User: The target is a DUF6894 domain-containing protein from Caulobacter.

Target sequence: MTTFHFDIDSDGAATTEQVDAADAPAAIRQALLLVSEILRDHALCDHTAISLRISVRSQDEQVVWQGSARGLQPVVEDNDVKDPGETRADRPGSNPL

Starting antibody Fv, numbered sequentially along each chain: VH: QVQLQESGPGLVKPSETLSLTCTVSGFSISVHPLHWVRQAPGKGLEWLGVIFSGGSTNYNTPFTSRLTISVDTSKNQFSLKLSSVTAADTAVYYCARGFIATLSHWGQGTLVTVSS VL: EIVLTQSPDFQSVTPKEKVTITCRASQSVDSYLHWYQQKPDQSPKLLIKHASQSASGIPSRFSGSGSGTDFTLTINSLEAEDAATYYCQQSDSYPYTFGQGTKLEIK

Backbone model:
């Protein structure tokens, strides 16, 4: 068994986990299962947005695998755009510096 | 080291709400789903539910009307509330950390007895 | 809900012998089947993950096999400290479910 490091950034939360595996292919299979778990849990909890990055590092700090998943809901067209009305600048002076 | 510790009252009266807290350390609560599991005396393990750091939950079907799991990432805590308890809810309650679809680390468990 | 049925419920075993515990799922769980050990008065401990992968720090005498609906935990050359209750658990779908447990005692 050899120690690998999973560098995980899930929805802006970053962490590193130690994972023991027989070799790099075994560690990579565990990383694939982790990605699958996170995706399944998002779908089952109606959490449709995702930003996921995972890197697998060996003991000698070599990255042996990387994976990512990203999903964002599109911005709705009729958002609340500031009216061009003159009476009040929502920013102090509508002029740039 | 990954650690989880349950806390809360060991005795709860019937019809009241069972309330437990799990305090975690040694890992980022933001990446790992957090689970509650219970074990009635002399019985097997029963999964109650899971919460993700963003607050999304999934509850075992018999508990969907009575169970609330919540998380406070600033305190490294998550909690369980089970309303309208009966003697059937007497059990050891475990909190556990999810990792790669497993329950990788468990608290020591706390016995909650439901009795008049 | 996926029902997991373990066999046997109880077994009394002589040290150094090979022990086989089975878990059968009511529908396919692919490789999302895990094994836990619970010694008396202790919390469960993860032994085998994803059907066949050893958890960190687990002695090599523990092994798992299977996929789909039929799974096996094997203890090769049983030790006295292996007296415990063993549970299978699936994570293929919510709700997560456990088998009813297999209690091993040492003769």
């Amino acid at each position: 068994m050899t120690t690998f490091h999973f560098d995980i950034d899930s929805d802006g939360a970053a962490t590193t986990e130690q994972v023991d595996a027989a070799d790099a292919p075994a560690a990579i299979r565990q990383a694939l299962l982790l990605v699958s778990e996170i995706l399944r849990d998002h779908a089952l909890c109606d959490h449709t947005a995702i930003s996921l990055r995972i890197s697998v590092r060996s003991q000698d700090e070599q990255v042996v695998w990387q994976g990512s998943a990203r999903g964002l809901q599109p911005v709705v067209e009729d958002n609340d755009v500031k009216d061009p009305g003159e009476t009040r600048a929502d920013r102090p002076g509508s002029n740039p510096l | 080291q990954v650690q989880l510790q349950e806390s809360g009252p060991g005795l709860v009266k019937p019809s009241e709400t069972l309330s437990l807290t799990c305090t975690v350390s040694g890992f980022s609560i933001s990446v790992h789903p957090l689970h509650w599991v219970r074990q009635a005396p002399g019985k097997g393990l029963e999964w109650l539910g899971v919460i993700f750091s963003g607050g999304s939950t999934n509850y075992n079907t018999p508990f969907t009307s009575r169970l609330t799991i919540s998380v406070d990432t600033s305190k490294n805590q998550f909690s369980l509330k089970l309303s309208s308890v009966t003697a059937a809810d007497t059990a050891v309650y475990y909190c556990a950390r999810g990792f790669i679809a497993t329950l990788s680390h468990w608290g020591q468990g706390t016995l909650v007895t439901v009795s008049s | 809900e996926i029902v997991l049925t373990q066999s046997p419920d109880f077994q009394s075993v002589t040290p150094k012998e090979k022990v086989t515990i089975t878990c059968r799922a009511s529908q396919s769980v692919d490789s999302y089947l895990h094994w836990y050990q619970q010694k008396p008065d202790q919390s469960p401990k993860l032994l085998i993950k994803h059907a066949s992968q050893s958890a960190s720090g687990i002695p090599s005498r523990f092994s798992g096999s299977g996929s789909g609906t039929d799974f096996t935990l094997t203890i090769n050359s049983l030790e006295a400290e292996d007296a415990a209750t063993y549970y299978c658990q699936q994570s293929d779908s919510y709700p997560y479910t456990f088998g009813q447990g297999t209690k091993l005692e040492i003769k």

Reply: Every structure and binding outcome discussed here is a computational prediction, not a measurement.

User: What happens in the first trial, with VH A101S and VL A55Q?

Reply: The pair is expected to hurt, so the starting design stays. VH A101, in CDR-H3, rests against target E37 and hydrogen-bonds to it through the backbone, while VL A55, in CDR-L2, has no consistent partner. The mutant cannot be placed reliably on the target, so its contacts offer no explanation.

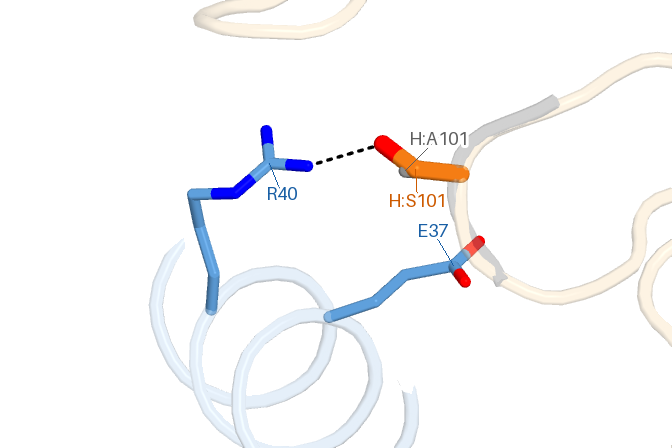
VH A101S is shown near target E37 and R40, with the old side chain gray, the new one orange and target residues blue. These views use one predicted model apiece and draw its polar contacts as dashes; the description keeps to bonds found in a majority of the models.

User: What about VL S56T?

Reply: Predicted binding is about the same, and serine stays. Both residues hydrogen-bond from CDR-L2 to target D20, which suggests that their shared hydroxyl does the work and threonine's extra methyl adds little.

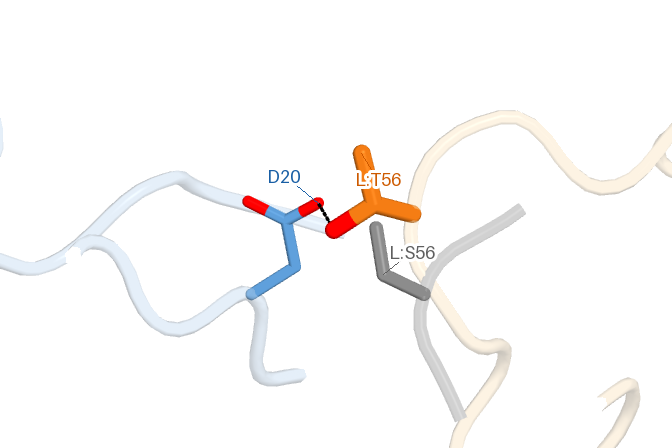
VL S56T is shown beside target D20.

User: How do VH H32F and VH A101R fare together?

Reply: They are expected to help, and both are carried forward. In CDR-H1, VH H32 touches and hydrogen-bonds to target E17, whereas phenylalanine lies against target T15. VH R101 makes a salt bridge to target E37 in place of alanine's backbone hydrogen bond, though it also approaches the positive target R40. Elsewhere, VH S28 gains a backbone bond to target T15, VH I100 loses one to target E37, and VH V31 leaves target I8. The charge pair or the new packing may outweigh the losses, but neither mutation is isolated.

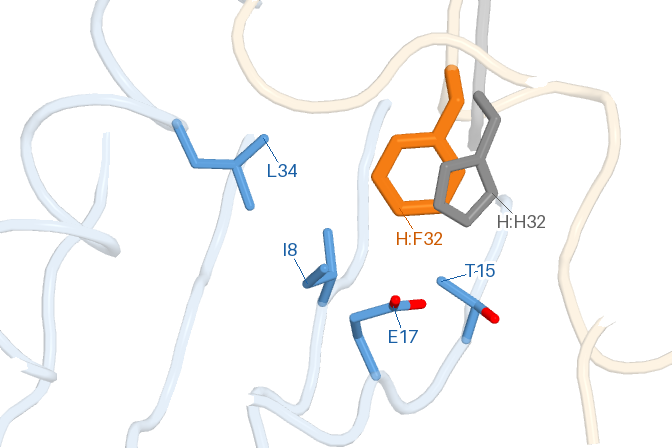
VH H32F is shown among target I8, T15, E17 and L34.

User: And VH S28R with VH I100M?

Reply: This combination is expected to hurt and is dropped. VH S28, in CDR-H1, touches target T15 and forms a backbone hydrogen bond with it, but arginine only grazes target A13. VH I100, in CDR-H3, fits against Q30, L33 and L34 on the target helix, and methionine loses the L33 contact. Branched isoleucine may fill that surface better, although either mutation could be responsible.

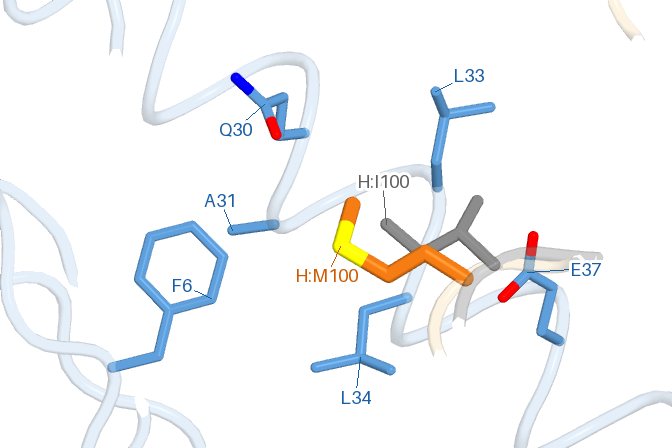
VH I100M is shown with target residues including F6, Q30, L33 and L34.

User: What do VH F99S and VL S56G do?

Reply: They are expected to hurt badly, so neither is kept. The ring of VH F99, in CDR-H3, covers target E17 and L34, and VL S56 hydrogen-bonds to target D20. No dependable binding arrangement emerges for the mutant. Removing both a large hydrophobic surface and a hydroxyl is a plausible cause, but their shares are unknown.

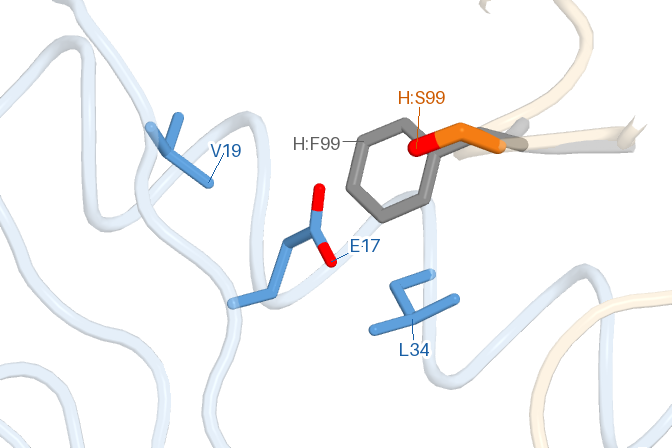
VH F99S is shown beside target E17, V19 and L34.

User: What comes of VH S30R plus VH N58D?

Reply: These are expected to help, and they join the best design so far. VH S30, in CDR-H1, only brushes target A13, while the longer arginine lies against it and hydrogen-bonds to the backbone of target D11. In CDR-H2, neither VH N58 nor D58 has a steady contact at this stage. Arginine's reach is the visible explanation, though aspartate may contribute too.

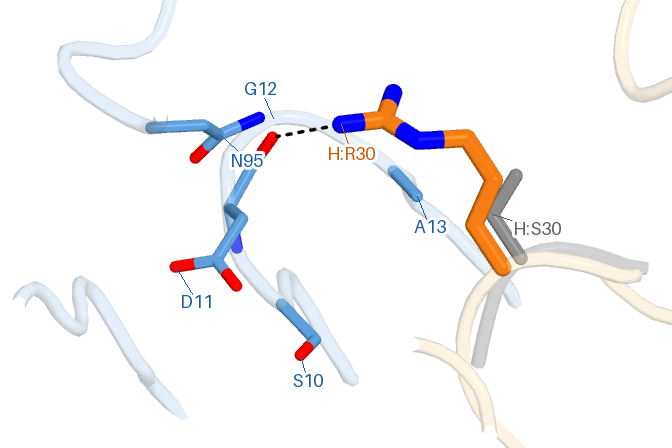
VH S30R is shown with target S10, D11, G12, A13 and N95.

User: How does VH I100T compare?

Reply: It is expected to hurt, and isoleucine remains. Threonine trades the packing against target Q30, L33 and L34 for a backbone hydrogen bond to target E37. The binder shifts, with VH S53 gaining a hydrogen bond to target D41 and VH R101 losing its salt bridge. A small polar side chain seems a poor match for the two leucines.

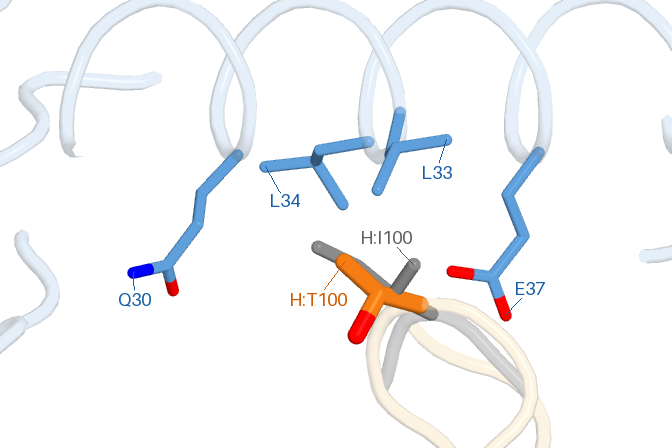
VH I100T is shown against target Q30, L33, L34 and E37.

User: What about two tyrosines, VH V31Y and VH G54Y?

Reply: Together they are expected to hurt greatly, and the pair is discarded. VH V31, in CDR-H1, touches target S10; tyrosine also covers target A13 and T15 and hydrogen-bonds to the backbone of A13 and A14. VH G54, in CDR-H2, scarcely reaches target C45 and H47; tyrosine contacts both, along with target D41 and H42, and forms hydrogen bonds to D11 and D41.

However, the binder moves. VH R101 loses its packing and salt bridge with target E37, and VH F52 leaves target C45, while VH S56, D58 and I100 gain contacts. The contacts do not clearly explain so large a setback, and a busier interface need not be a better one.

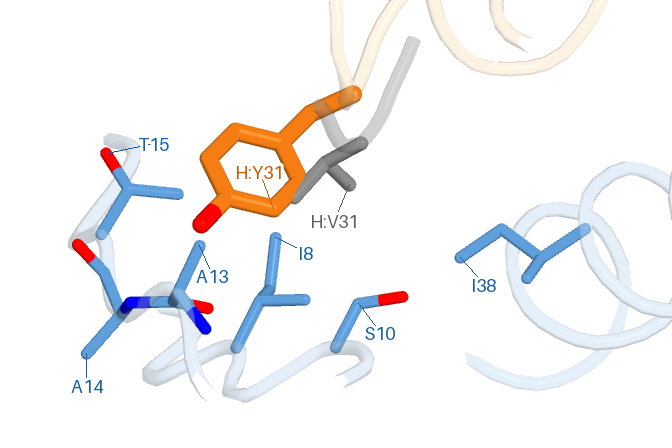
VH V31Y is shown among target I8, S10, A13, A14, T15 and I38.

User: What is the result of VH P33S with VL A55L?

Reply: The pair is expected to help and is adopted. VH P33, in CDR-H1, skims target D41, while serine has no stable contact. VL L55 just reaches target D20, which alanine does not. The binder also resettles: VH V31 moves from target S10 to I8, VH F52 moves from target C45 to E37, VH G54 gains a backbone hydrogen bond to target D41, and VH F32 leaves target T15. The benefit may be indirect, perhaps because removing proline frees the loop, but neither mutation can be singled out.

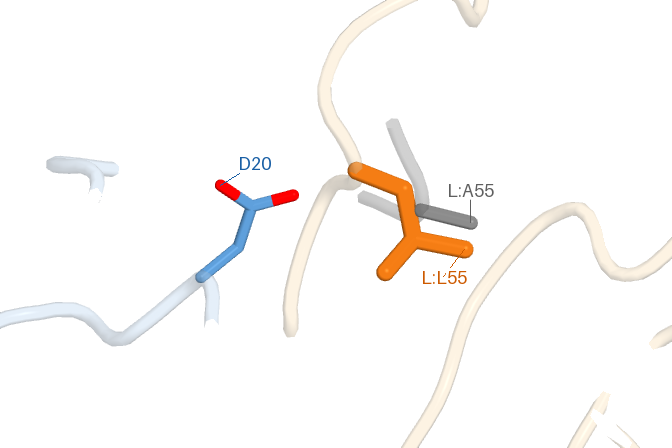
VL A55L is shown near target D20, with the old binder laid onto the new pose.

User: And VH F27R with VH V31T?

Reply: Little difference is expected, so the best design so far stands. VH F27, in CDR-H1, hardly meets target E17, whereas arginine forms a salt bridge with it and hydrogen-bonds to the backbone of target T16. VH T31 keeps valine's contacts with target I8 and T15 but loses I38, and VH F32 comes off target E17. Polar gains and packing losses may cancel.

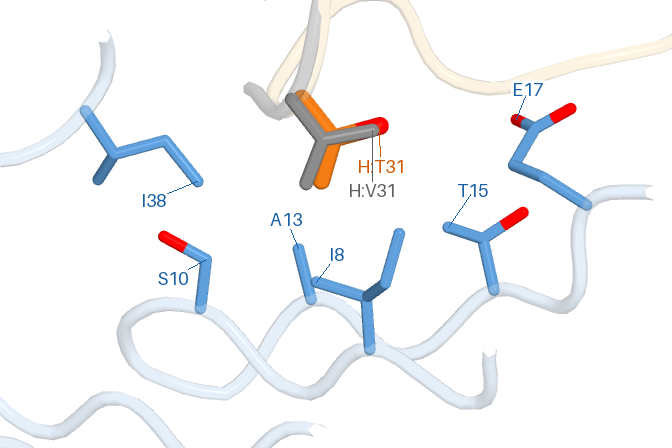
VH V31T is shown with target residues including I8, T15, E17 and I38.

User: What does VH G54Y do alone?

Reply: It is expected to help, and it is kept. Tyrosine preserves glycine's backbone hydrogen bond to target D41, adds a hydrogen bond to target D11, and nestles against target D41, H42, C45 and H47. VH R30 also gains contact with target S10, and VH S53 a backbone bond to target D41. The ring appears to fill space that glycine leaves empty. The earlier setback may therefore reflect VH V31Y or the two tyrosines together, though the surrounding design has also changed.

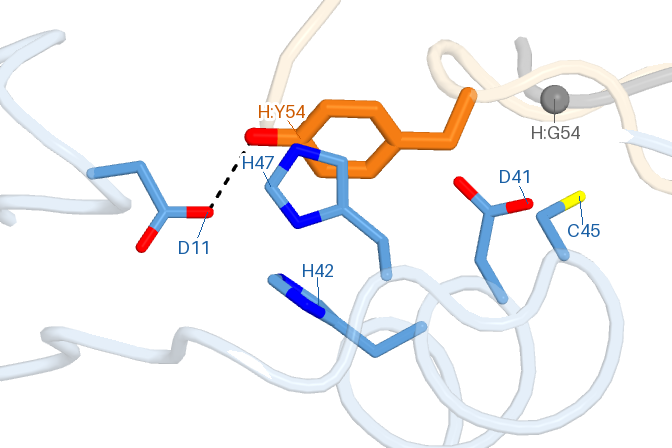
VH G54Y is shown among target D11, D41, H42, C45 and H47.

User: How does VH S56D fare?

Reply: This mutation is expected to hurt severely, so serine stays. VH S56, in CDR-H2, touches target D41 and L44 and hydrogen-bonds to D41 through both side chain and backbone. Aspartate gains a salt bridge to target R40, but replaces the side-chain bond with a negative charge next to D41. That repulsion probably outweighs the bridge. Farther away, VH V31 leaves target I38, and VL Q53 exchanges target A21 and A22 for Q30.

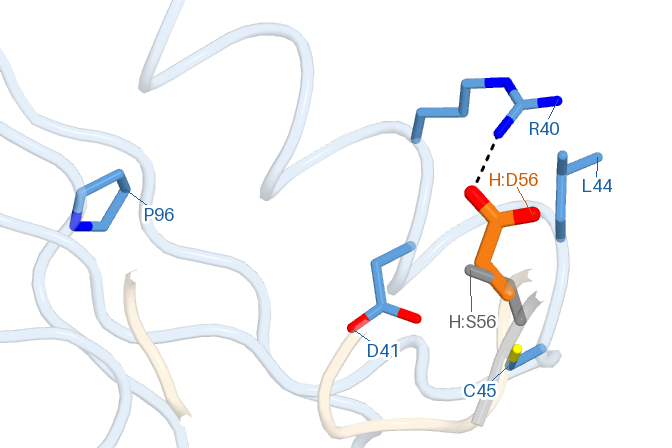
VH S56D is shown beside target R40, D41, L44, C45 and P96.

User: What about VH F99L and VL H50Q?

Reply: They are expected to hurt, and both are set aside. VH F99 now spans target E17, V19 and L34, while leucine only brushes L34. VL H50, in CDR-L2, rests on target Q30, while glutamine makes glancing contact with target Q30 and L33. VL Q53 also switches its hydrogen bond from the backbone of target A22 to that of D20. Both mutations remove a flat ring, so lost packing at either site could explain the result.

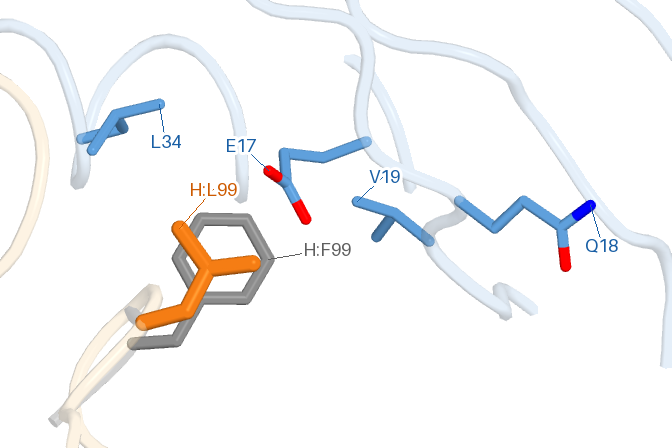
VH F99L is shown with target E17, Q18, V19 and L34.

User: What happens with VH R101S?

Reply: Binding is expected to be essentially unchanged, and arginine is retained. By now VH R101 only grazes target L33 and E37, with no salt bridge, and serine still grazes E37. There seems to be little to lose here in the current arrangement.

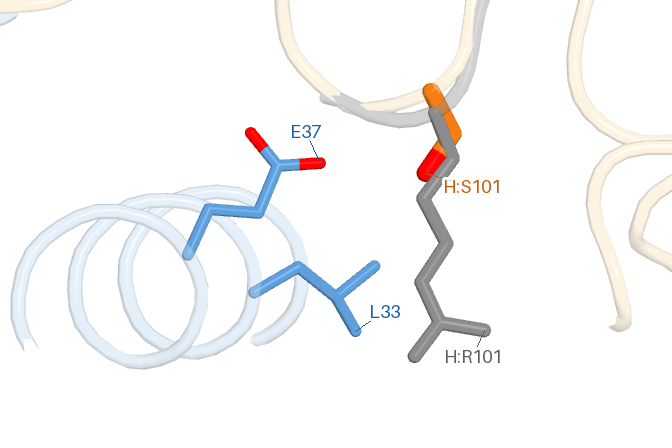
VH R101S is shown near target L33 and E37.

User: And VH D58L with VL L55K?

Reply: These are expected to hurt a great deal, and neither is adopted. VH D58 now forms a salt bridge with target R40, which leucine can only lean against. VL L55 lightly touches target M1 and D20, while lysine finds no steady partner. VL K49 also loses its hydrogen bond to target Q30, and VL Q53 its contacts with target A21 and A22. The broken charge pair, the disturbed VL contacts or both may be responsible.

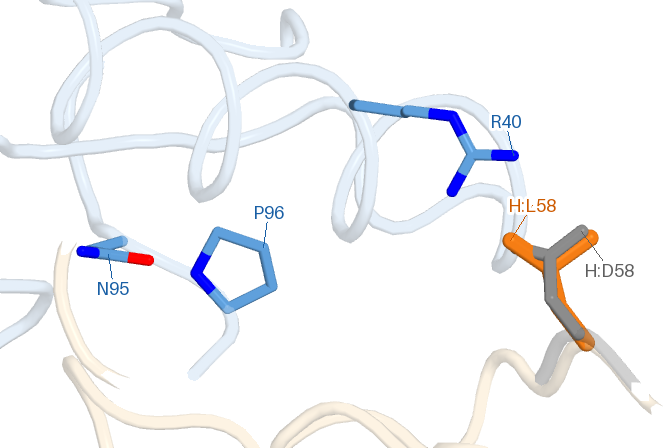
VH D58L is shown with target R40, N95 and P96.

User: Which design is best overall?

Reply: It carries VH S30R, H32F, P33S, G54Y, N58D and A101R, plus VL A55L. It is predicted to bind far better than the starting design, and its interface is modelled with confidence.

Final sequence: VH: QVQLQESGPGLVKPSETLSLTCTVSGFSIRVFSLHWVRQAPGKGLEWLGVIFSYGSTDYNTPFTSRLTISVDTSKNQFSLKLSSVTAADTAVYYCARGFIRTLSHWGQGTLVTVSS VL: EIVLTQSPDFQSVTPKEKVTITCRASQSVDSYLHWYQQKPDQSPKLLIKHASQSLSGIPSRFSGSGSGTDFTLTINSLEAEDAATYYCQQSDSYPYTFGQGTKLEIK

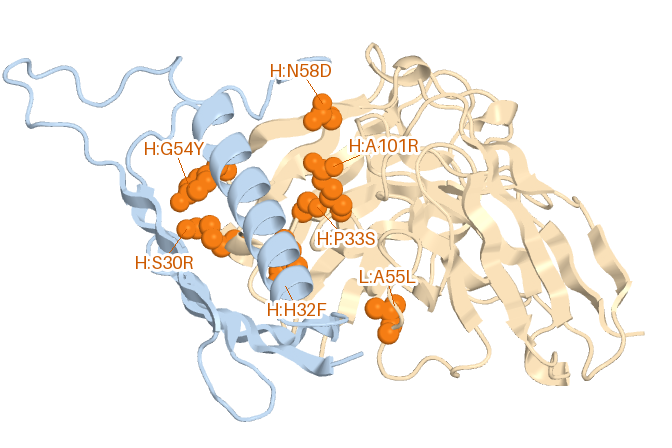
The whole final complex is shown with the target pale blue, the binder pale orange and side chains that differ from the start as orange spheres.

User: What does this target want from a binder?

Reply: The predictions favor a hydrophobic CDR-H3, with an aromatic VH F99 across target E17, V19 and L34, and a branched VH I100 against target F6, Q30, L33 and L34. In CDR-H2, they favor VH Y54 by target H42, C45 and H47, a small neutral hydrogen-bond donor at VH 56 facing target D41, and probably an acid at VH 58 facing target R40.

Around these, VH R30, V31 and F32 cover the target's strands, and VL K49, Q53 and S56 supply hydrogen bonds around target D20, A22 and Q30, though their individual worth is less certain. Threonine is tolerated at VL 56, as is serine at VH 101 in the final design.

The predictions argue against a negative charge at VH 56 and a small polar residue at VH 100. Less directly, from paired mutations, they also discourage shrinking VH F99, placing tyrosines at both VH 31 and 54, and combining VH D58L with VL L55K.